Mutations at the interface of a minibinder and a DUF1569 protein

The binder covers a largely hydrophobic helical stretch, together with its flanking loops, on a DUF1569 domain-containing protein from Rubinisphaera.

The target sequence is: MPTSPSASTPVDTTKVGNRREVHLETLDELSREVDRLANQPTRVLGNWTLGQIFEHLARGLEAAVDGLDYRPPLWMRLTGPTLKFVILKTSMRPGMKLPDQAAVHFRPGDATTTEEGRARLQAVIGRCQATEERPRHPIFGKWTATQANKFNLMHAELHLSFVIPENSEN

The starting minibinder, of 74 residues, is: DFDDFDFDDIDFDDEDDEEYLEIFFELLDYALKNISIEELIEEFKKQGNKKYYKFKIYLLKKYLKIKAKRKKNQ

In silico complex, binder last:
């Protein structure tokens, strides 16, 4: 397992150039990729371990199916549907930031293991597949399961692009 | 849920609002590299009532003014 980054020298994820290309069209594809990565050696190019990445993604899907107890200022909520439109038409890139008070809801635990992160992520994938009902997003407002799944798959593509399988053949 | 919003209550000097504005303006800059300003304005029209459209146009104008200011200072 790759170790957590040193507290004194974090990686600037906007400057990582050797990420792999990840394409995920469905939650089933995400589920298979999660298990594939969990069952082999990997190294992570960013600041999180594989387990932390899985937990971070799980928190995103949990927010989509359960809702999120975060109330941004009203004017942010007024502009949120535009943010949704733009994000869904473009791509998610390293360095796109949430306000700090929103970001804390998605921060993984300091010691989350790969199996803990994998199990949590697989559980919430199943929940997202079991229902089309999605609460209002605190910033994006009303959205469909199709939109929420697309957003979360784009989020997963970004973070899993930092995870490099270490095949013993290479 | 937004029908009662009063635009006079917006305080852009608040630190949390300033951080959000910076993130939103960066997103506008990124969007306008990929879609036309006309396409963006049309999406603003689709998303809400007329008060929200006016607010989004106000923010877009503010973004363009700030962007022009930064070019002059370079």
């Amino acid at each position: 397992m790759p170790t957590s980054p040193s507290a004194s020298t974090p990686v600037d994820t906007t400057k990582v150039g050797n990420r792999r290309e990840v394409h995920l069209e469905t939650l089933d594809e995400l589920s298979r990729e999660v298990d594939r990565l969990a069952n082999q050696p990997t190294r992570v190019l960013g600041n999180w371990t594989l387990g932390q990445i899985f937990e971070h993604l799980a928190r995103g899907l949990e927010a989509a199916v359960d809702g999120l107890d975060y109330r941004p200022p009203l004017w942010m909520r007024l502009t949120g549907p535009t943010l949704k439109f733009v994000i869904l038409k473009t791509s998610m890139r390293p360095g796109m930031k949430l306000p700090d008070q929103a970001a804390v809801h998605f921060r993984p635990g300091d010691a989350t293991t790969t199996e803990e992160g994998r199990a949590r992520l697989q559980a919430v994938i199943g929940r997202c597949q079991a229902t089309e009902e999605r609460p209002r997003h605190p910033i994006f407002g009303k959205w469909t399961a199709t939109q929420a799944n697309k957003f979360n798959l784009m989020h997963a593509e970004l973070h899993l692009s930092f995870v490099i399988p270490e095949n013993s053949e290479n | 849920d937004f029908d009662d919003f009063d635009f006079d209550d917006i305080d852009f000097d608040d630190e949390d609002d300033e951080e959000y504005l910076e993130i939103f303006f960066e997103l506008l800059d990124y969007a306008l590299k990929n879609i036309s300003i006309e396409e963006l304005i049309e999406e603003f029209k689709k998303q809400g009532n007329k008060k929200y459209y006016k607010f989004k146009i106000y923010l877009l104008k503010k973004y363009l003014k700030i962007k022009a200011k930064r070019k002059k200072n370079q």

Binder helix 1 runs across target Trp75, Leu83 and Val86 and along the loop from Thr90 to Pro99. The binder's N-terminal loop and helices 2 and 3 meet neighbouring parts of the helical stretch. All structures and outcomes here come from computational prediction, not from experiment. Each variant is made from, and compared with, the best design so far, called the current lead. Mutated residues always belong to the binder, and the residues they contact to the target.

The first variant has valine in place of Ile10 and glutamine in place of Tyr52. Ile10, in the N-terminal loop, grazes target Trp75, and Tyr52, in helix 3, rests on Leu78. After these mutations, the binder is predicted to hold the target more tightly than the starting design does, and it becomes the current lead. Val10 settles against Trp75, as does binder Phe7, while Gln52 scarcely reaches Leu78. Better enclosure of Trp75 may outweigh the lost tyrosine contact.

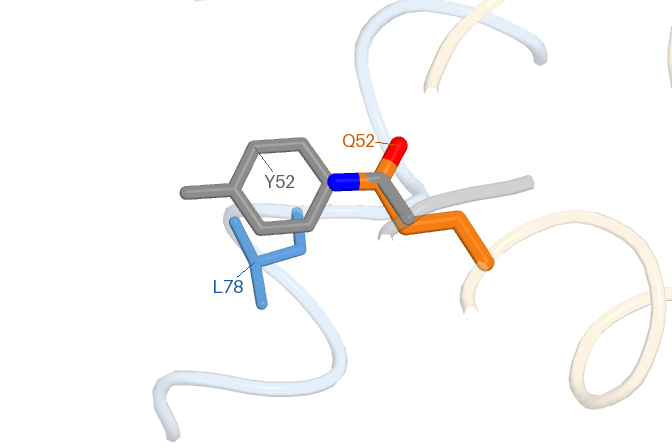
Glutamine in place of Tyr52 near target Leu78, with the old side chain gray, the new one orange and the target blue. Only one of the repeated predictions is pictured each time, with dashes for its possible hydrogen bonds; only those that persist from model to model count as bonds in the text.

Alanine in place of Leu27 comes with tryptophan in place of Tyr30, both in helix 1. Leu27 touches target Leu83 and Ile87, while Tyr30 lies along the loop, hydrogen-bonded to the backbone of Ser91 and Met92. Predicted binding worsens. The binder shifts, Ala27 makes only glancing contact, and Trp30 meets just Thr90 and Arg93. Both lost nonpolar packing and an oversized ring may contribute.

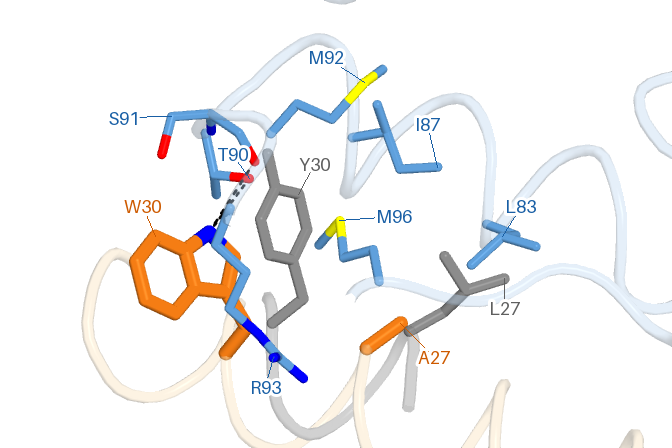
Tryptophan in place of Tyr30 and alanine in place of Leu27, with target Leu83, Ile87, Thr90 and Arg93.

Another helix 1 variant has tyrosine in place of Phe24, which touches target Trp75, Met76 and Leu83, and methionine in place of the loop-facing Tyr30. Adding these mutations should make binding tighter, and both are carried forward. Tyr24 keeps the same partners, while Met30 lies among Ile87, Thr90, Met92 and Met96 without the former hydrogen bonds. A flexible nonpolar chain plausibly suits this methionine-rich patch, although Tyr24 could equally be responsible.

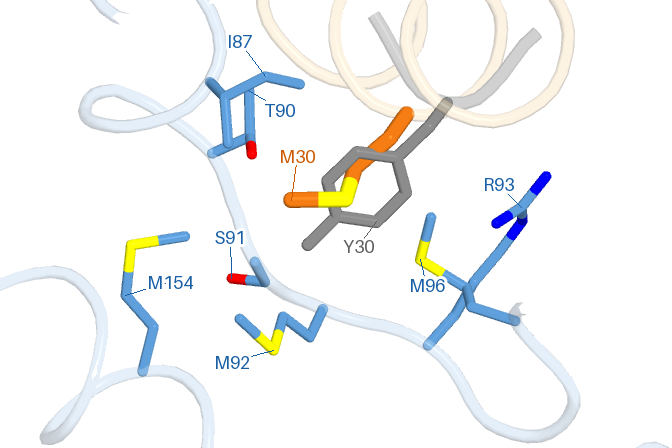
Methionine in place of Tyr30, with target Ile87, Thr90, Met92 and Met96.

Glutamine in place of Leu40 and lysine in place of Leu59 alter a helix 2 contact with target Val86 and a helix 3 contact with Trp75, respectively. Predicted affinity goes down sharply. The binder can no longer be placed reliably, so its new contacts are unknown. Polar groups are costly to bury against hydrophobic partners, which may be the reason.

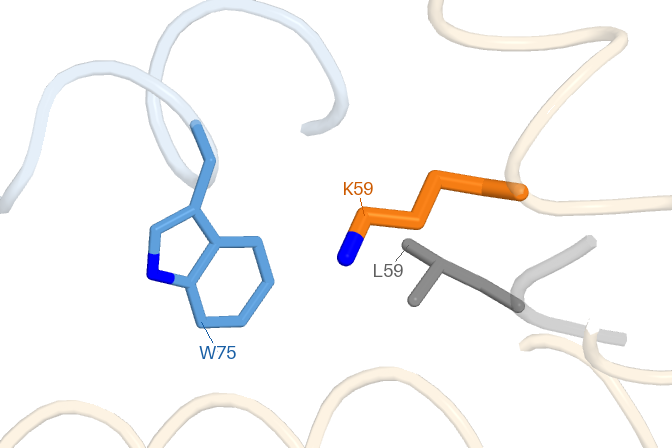
Lysine in place of Leu59, with target Trp75.

The next variant has phenylalanine in place of both Tyr20 and Tyr24 in helix 1. Tyr20 touches target Tyr70, Pro72, Pro73, Trp75 and Pro99, and Tyr24 spans Trp75, Met76 and Leu83. Set against the current lead, its modelled binding is far inferior. Both rings stay on Trp75, but Phe20 leaves Pro99 for Met76 and Gln101, and Phe24 exchanges Met76 for Thr79. The hydroxyls may help position the rings, though neither has a modelled hydrogen bond to the target.

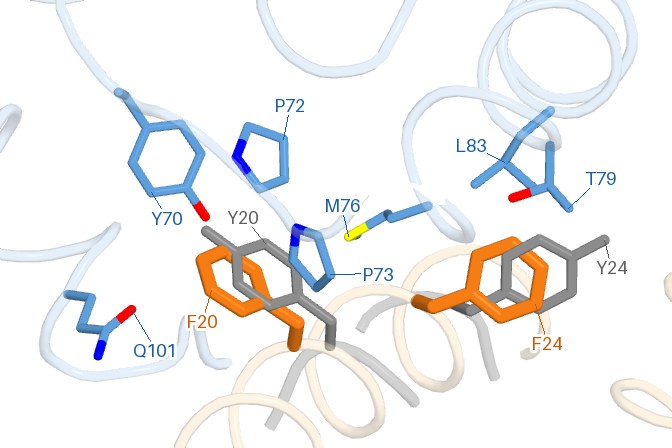
Phenylalanine in place of Tyr20 and Tyr24, with target Tyr70, Pro72, Pro73, Met76, Thr79 and Leu83.

Glutamate in place of Gln47 is paired with phenylalanine in place of Lys56. Gln47, in the loop after helix 2, touches target Thr82 and Phe85, while Lys56, in helix 3, lies on Thr79 and hydrogen-bonds to Thr82. After these mutations, the binder is expected to hold on much more loosely. Glu47 loses Phe85, and Phe56 finds no lasting partner. The missing hydrogen bond and a charge beside an aromatic ring are both plausible costs.

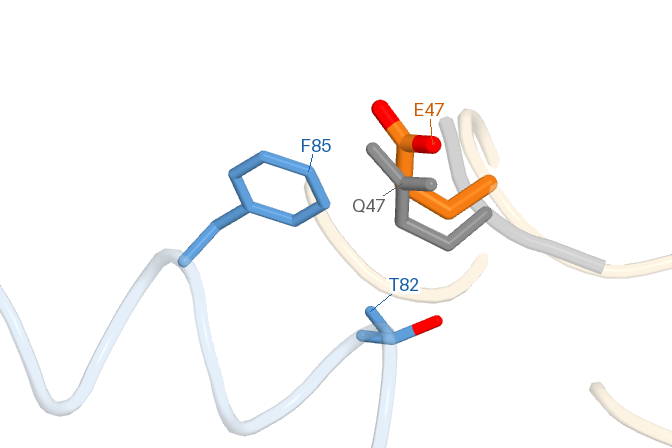
Glutamate in place of Gln47, with target Thr82 and Phe85.

Isoleucine in place of Asp29 and histidine in place of Met30 change adjacent helix 1 residues, one salt-bridged to target Arg93 and the other lying against Met92 and Met96. Computed binding worsens greatly, and no dependable arrangement of the complex emerges. Isoleucine cannot form the salt bridge, and histidine may be a poor match for the methionines.

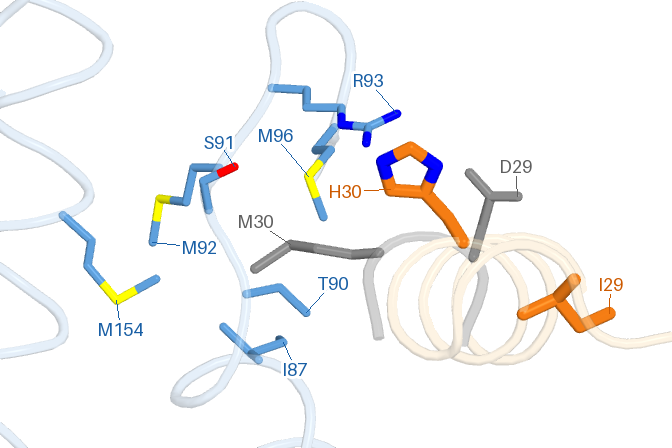
Histidine in place of Met30 and isoleucine in place of Asp29, with target Ile87, Met92, Arg93 and Met96.

Asparagine in place of Asp17 accompanies histidine in place of Gln47. Asp17, early in helix 1, touches target Pro73 and hydrogen-bonds to Trp75, and Gln47 meets Thr82 and Phe85. Adding this pair should tighten binding, and the variant becomes the current lead. Asn17 retains the hydrogen bond and His47 the same neighbours, so the contacts do not explain the gain.

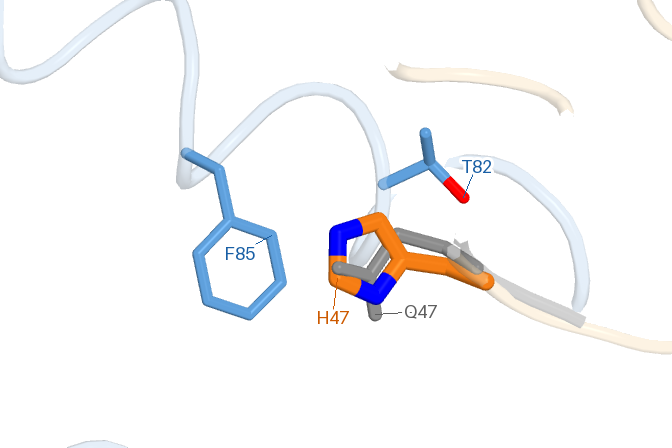
Histidine in place of Gln47, with target Thr82 and Phe85.

Tryptophan in place of Leu21 and glutamine in place of Ala31 enlarge helix 1 residues facing target Trp75 and Val86, respectively. Predicted affinity falls steeply. Both contacts persist and Gln31 hydrogen-bonds to the Leu83 backbone, but binder Asn34 loses its hydrogen bond to target Thr90. The added bulk may disturb the seating of the helix.

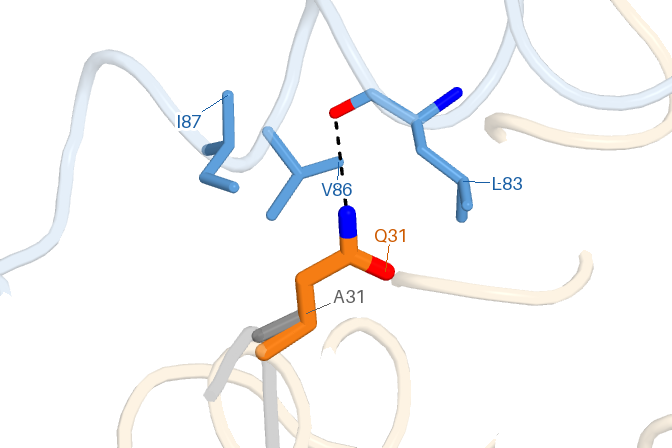
Glutamine in place of Ala31, with target Leu83, Val86 and Ile87.

A helix 3 variant has tyrosine in place of Phe55 and glutamine in place of Leu59. Both original residues touch target Trp75, and Phe55 also meets Thr79. Compared with the current lead, its computed binding is markedly inferior. Tyr55 keeps its partners, but Gln59 disengages, and helix 1 loses contacts with target Thr90 and Met96. Added polarity on this side of Trp75 is probably unfavourable.

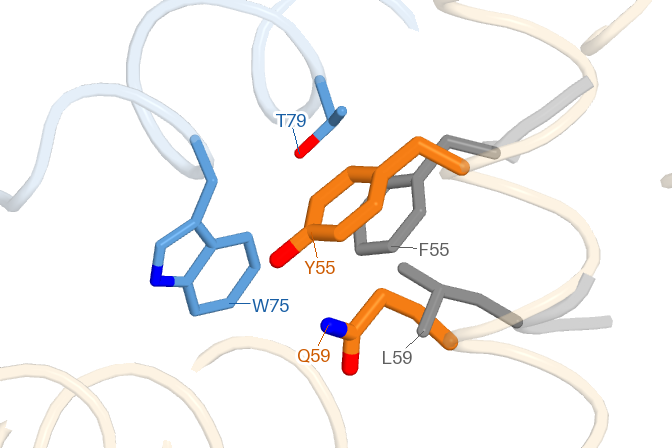
Tyrosine in place of Phe55 and glutamine in place of Leu59, with target Trp75 and Thr79.

Tyrosine in place of Glu26 comes with asparagine in place of Phe55. Glu26, in helix 1, touches target Met96 and hydrogen-bonds to the Lys97 backbone, while Phe55 covers Trp75 and Thr79. After these mutations, the modelled binder holds on more loosely. Tyr26 bonds to the Arg93 backbone instead, and Asn55 only brushes Thr79. The new bond apparently cannot offset the contacts lost at Lys97 and Trp75.

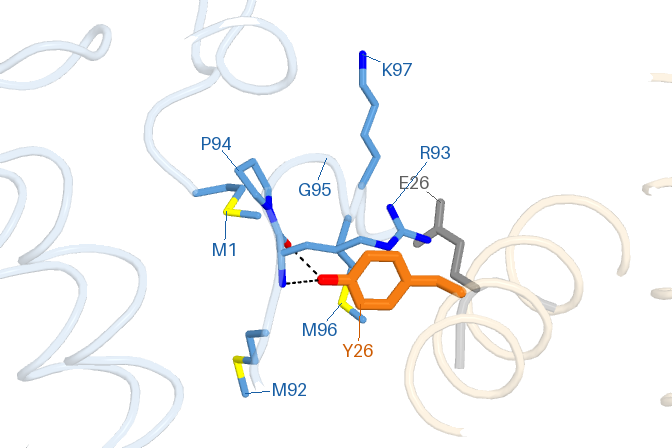
Tyrosine in place of Glu26, with target Arg93, Met96 and Lys97.

The following variant has isoleucine in place of Phe7, a loop residue on target Trp75 and Leu78, and valine in place of Glu26, the partner of Met96 and Lys97. Predicted binding worsens substantially. Ile7 makes no stable contact, Val26 retains only Met96, and the binder loses its salt bridge to Arg93 and hydrogen bond to Thr90. The shorter, branched side chains may lack the necessary reach.

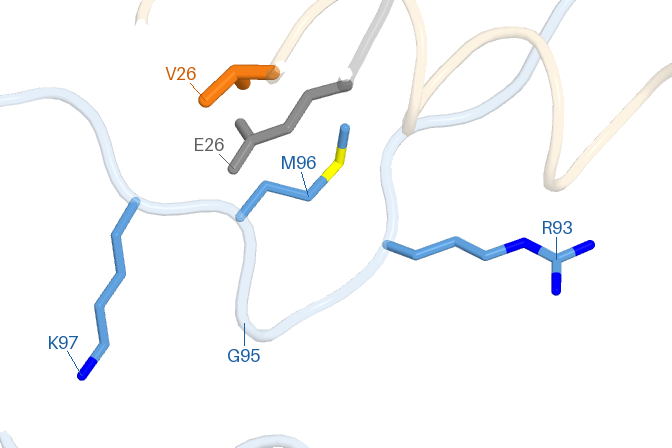
Valine in place of Glu26, with target Arg93, Gly95, Met96 and Lys97.

Isoleucine in place of Tyr24 is combined with glycine in place of Met30. Tyr24 now touches target Trp75, Met76, Thr79 and Leu83, and Met30 touches Ile87, Thr90, Met92 and Met96. These mutations should make binding much weaker. The prediction yields no trustworthy placement, but both remove packing surface, and glycine may also destabilise helix 1.

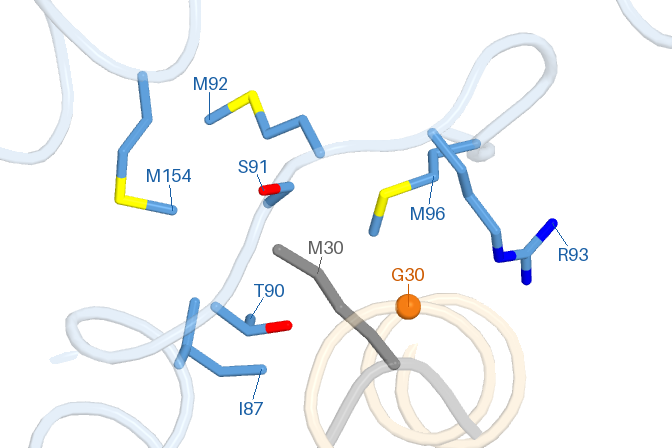
Glycine in place of Met30, overlaid on the earlier design's pose, with target Ile87, Thr90, Met92 and Met96.

Alanine in place of Glu43 accompanies threonine in place of Lys56. Glu43, in helix 2, lies against target Phe85 and Val86, and Lys56 against Thr79 and Thr82. Predicted affinity drops by a wide margin. Ala43 merely skims Val86, and Thr56 keeps Thr79 but lacks the hydrogen bond to Thr82. The long charged residues probably serve partly as packing surfaces, through their methylene groups.

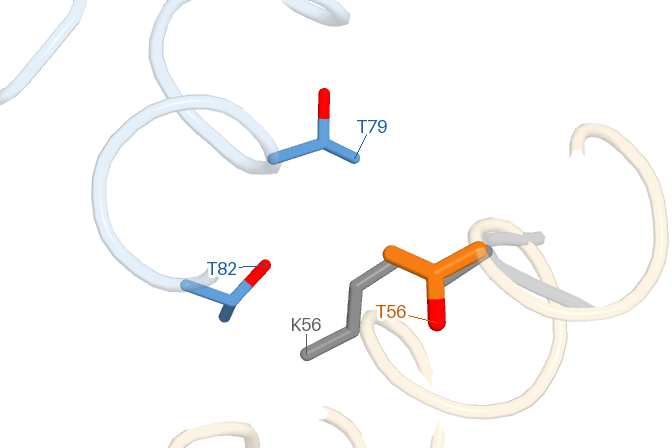
Threonine in place of Lys56, with target Thr79 and Thr82.

Methionine in place of Phe5 and arginine in place of His47 both fall in loops. Phe5 touches target Leu74, Trp75 and Leu78, and His47 touches Thr82 and Phe85. Against the current lead, this variant's predicted binding is far inferior. Both new residues keep these partners, so local contacts offer little explanation. Elsewhere, binder Met30 loses target Thr90 and Met92, and binder Asn34 its bond to Thr90, suggesting an indirect effect.

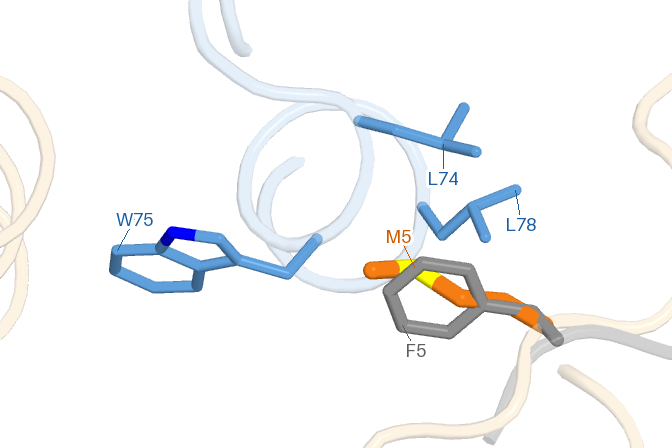
Methionine in place of Phe5, with target Leu74, Trp75 and Leu78.

Serine in place of Glu19 is paired with leucine in place of Phe44. Glu19, in helix 1, touches target Pro99 and hydrogen-bonds to the backbone of the like-charged Asp100, while Phe44, in helix 2, covers Thr82 and Leu83. After these mutations, the binder is predicted to hold on more loosely. Ser19 keeps only Pro99, and Leu44 hardly reaches its partners. Lost bonding and packing seem to outweigh any relief from charge repulsion.

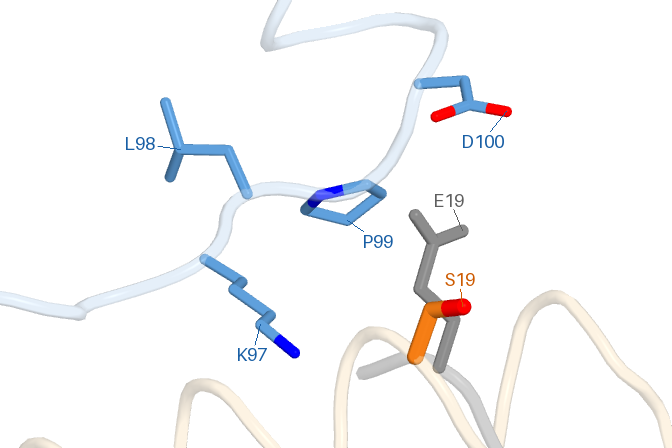
Serine in place of Glu19, with target Lys97, Leu98, Pro99 and Asp100.

The best design overall carries Val10, Asn17, Tyr24, Met30, His47 and Gln52. Its interface is modelled with confidence, and its predicted binding is far better than that of the starting design.

Its sequence is: DFDDFDFDDVDFDDEDNEEYLEIYFELLDMALKNISIEELIEEFKKHGNKKQYKFKIYLLKKYLKIKAKRKKNQ

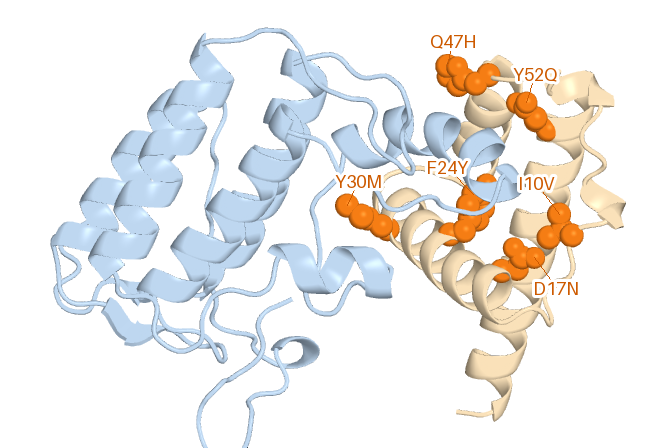
The final complex, with the target pale blue, the binder pale orange and side chains that differ from the start as orange spheres.

Because the mutations come in pairs, preferences at single positions remain inferences. The predictions favour a hydrophobic enclosure around target Trp75, built from binder Phe5, Phe7, Val10, Tyr20, Leu21, Tyr24, Phe55 and Leu59, with a hydrogen bond from Asn17. From target Thr82 to Ile87, they favour nonpolar packing by binder Leu27, Leu40 and Phe44, a small residue at 31, histidine at 47, and the long side chains of Glu43 and Lys56. Along the target loop, they favour a flexible hydrophobic residue at binder position 30, supported by polar bonds from Glu19, Glu26, Asp29 and Asn34. They disfavour polar replacements for the leucines at 40 and 59, a charged residue at 47, added bulk at 21 and 31, and the shortening of well-packed side chains until they no longer reach the target.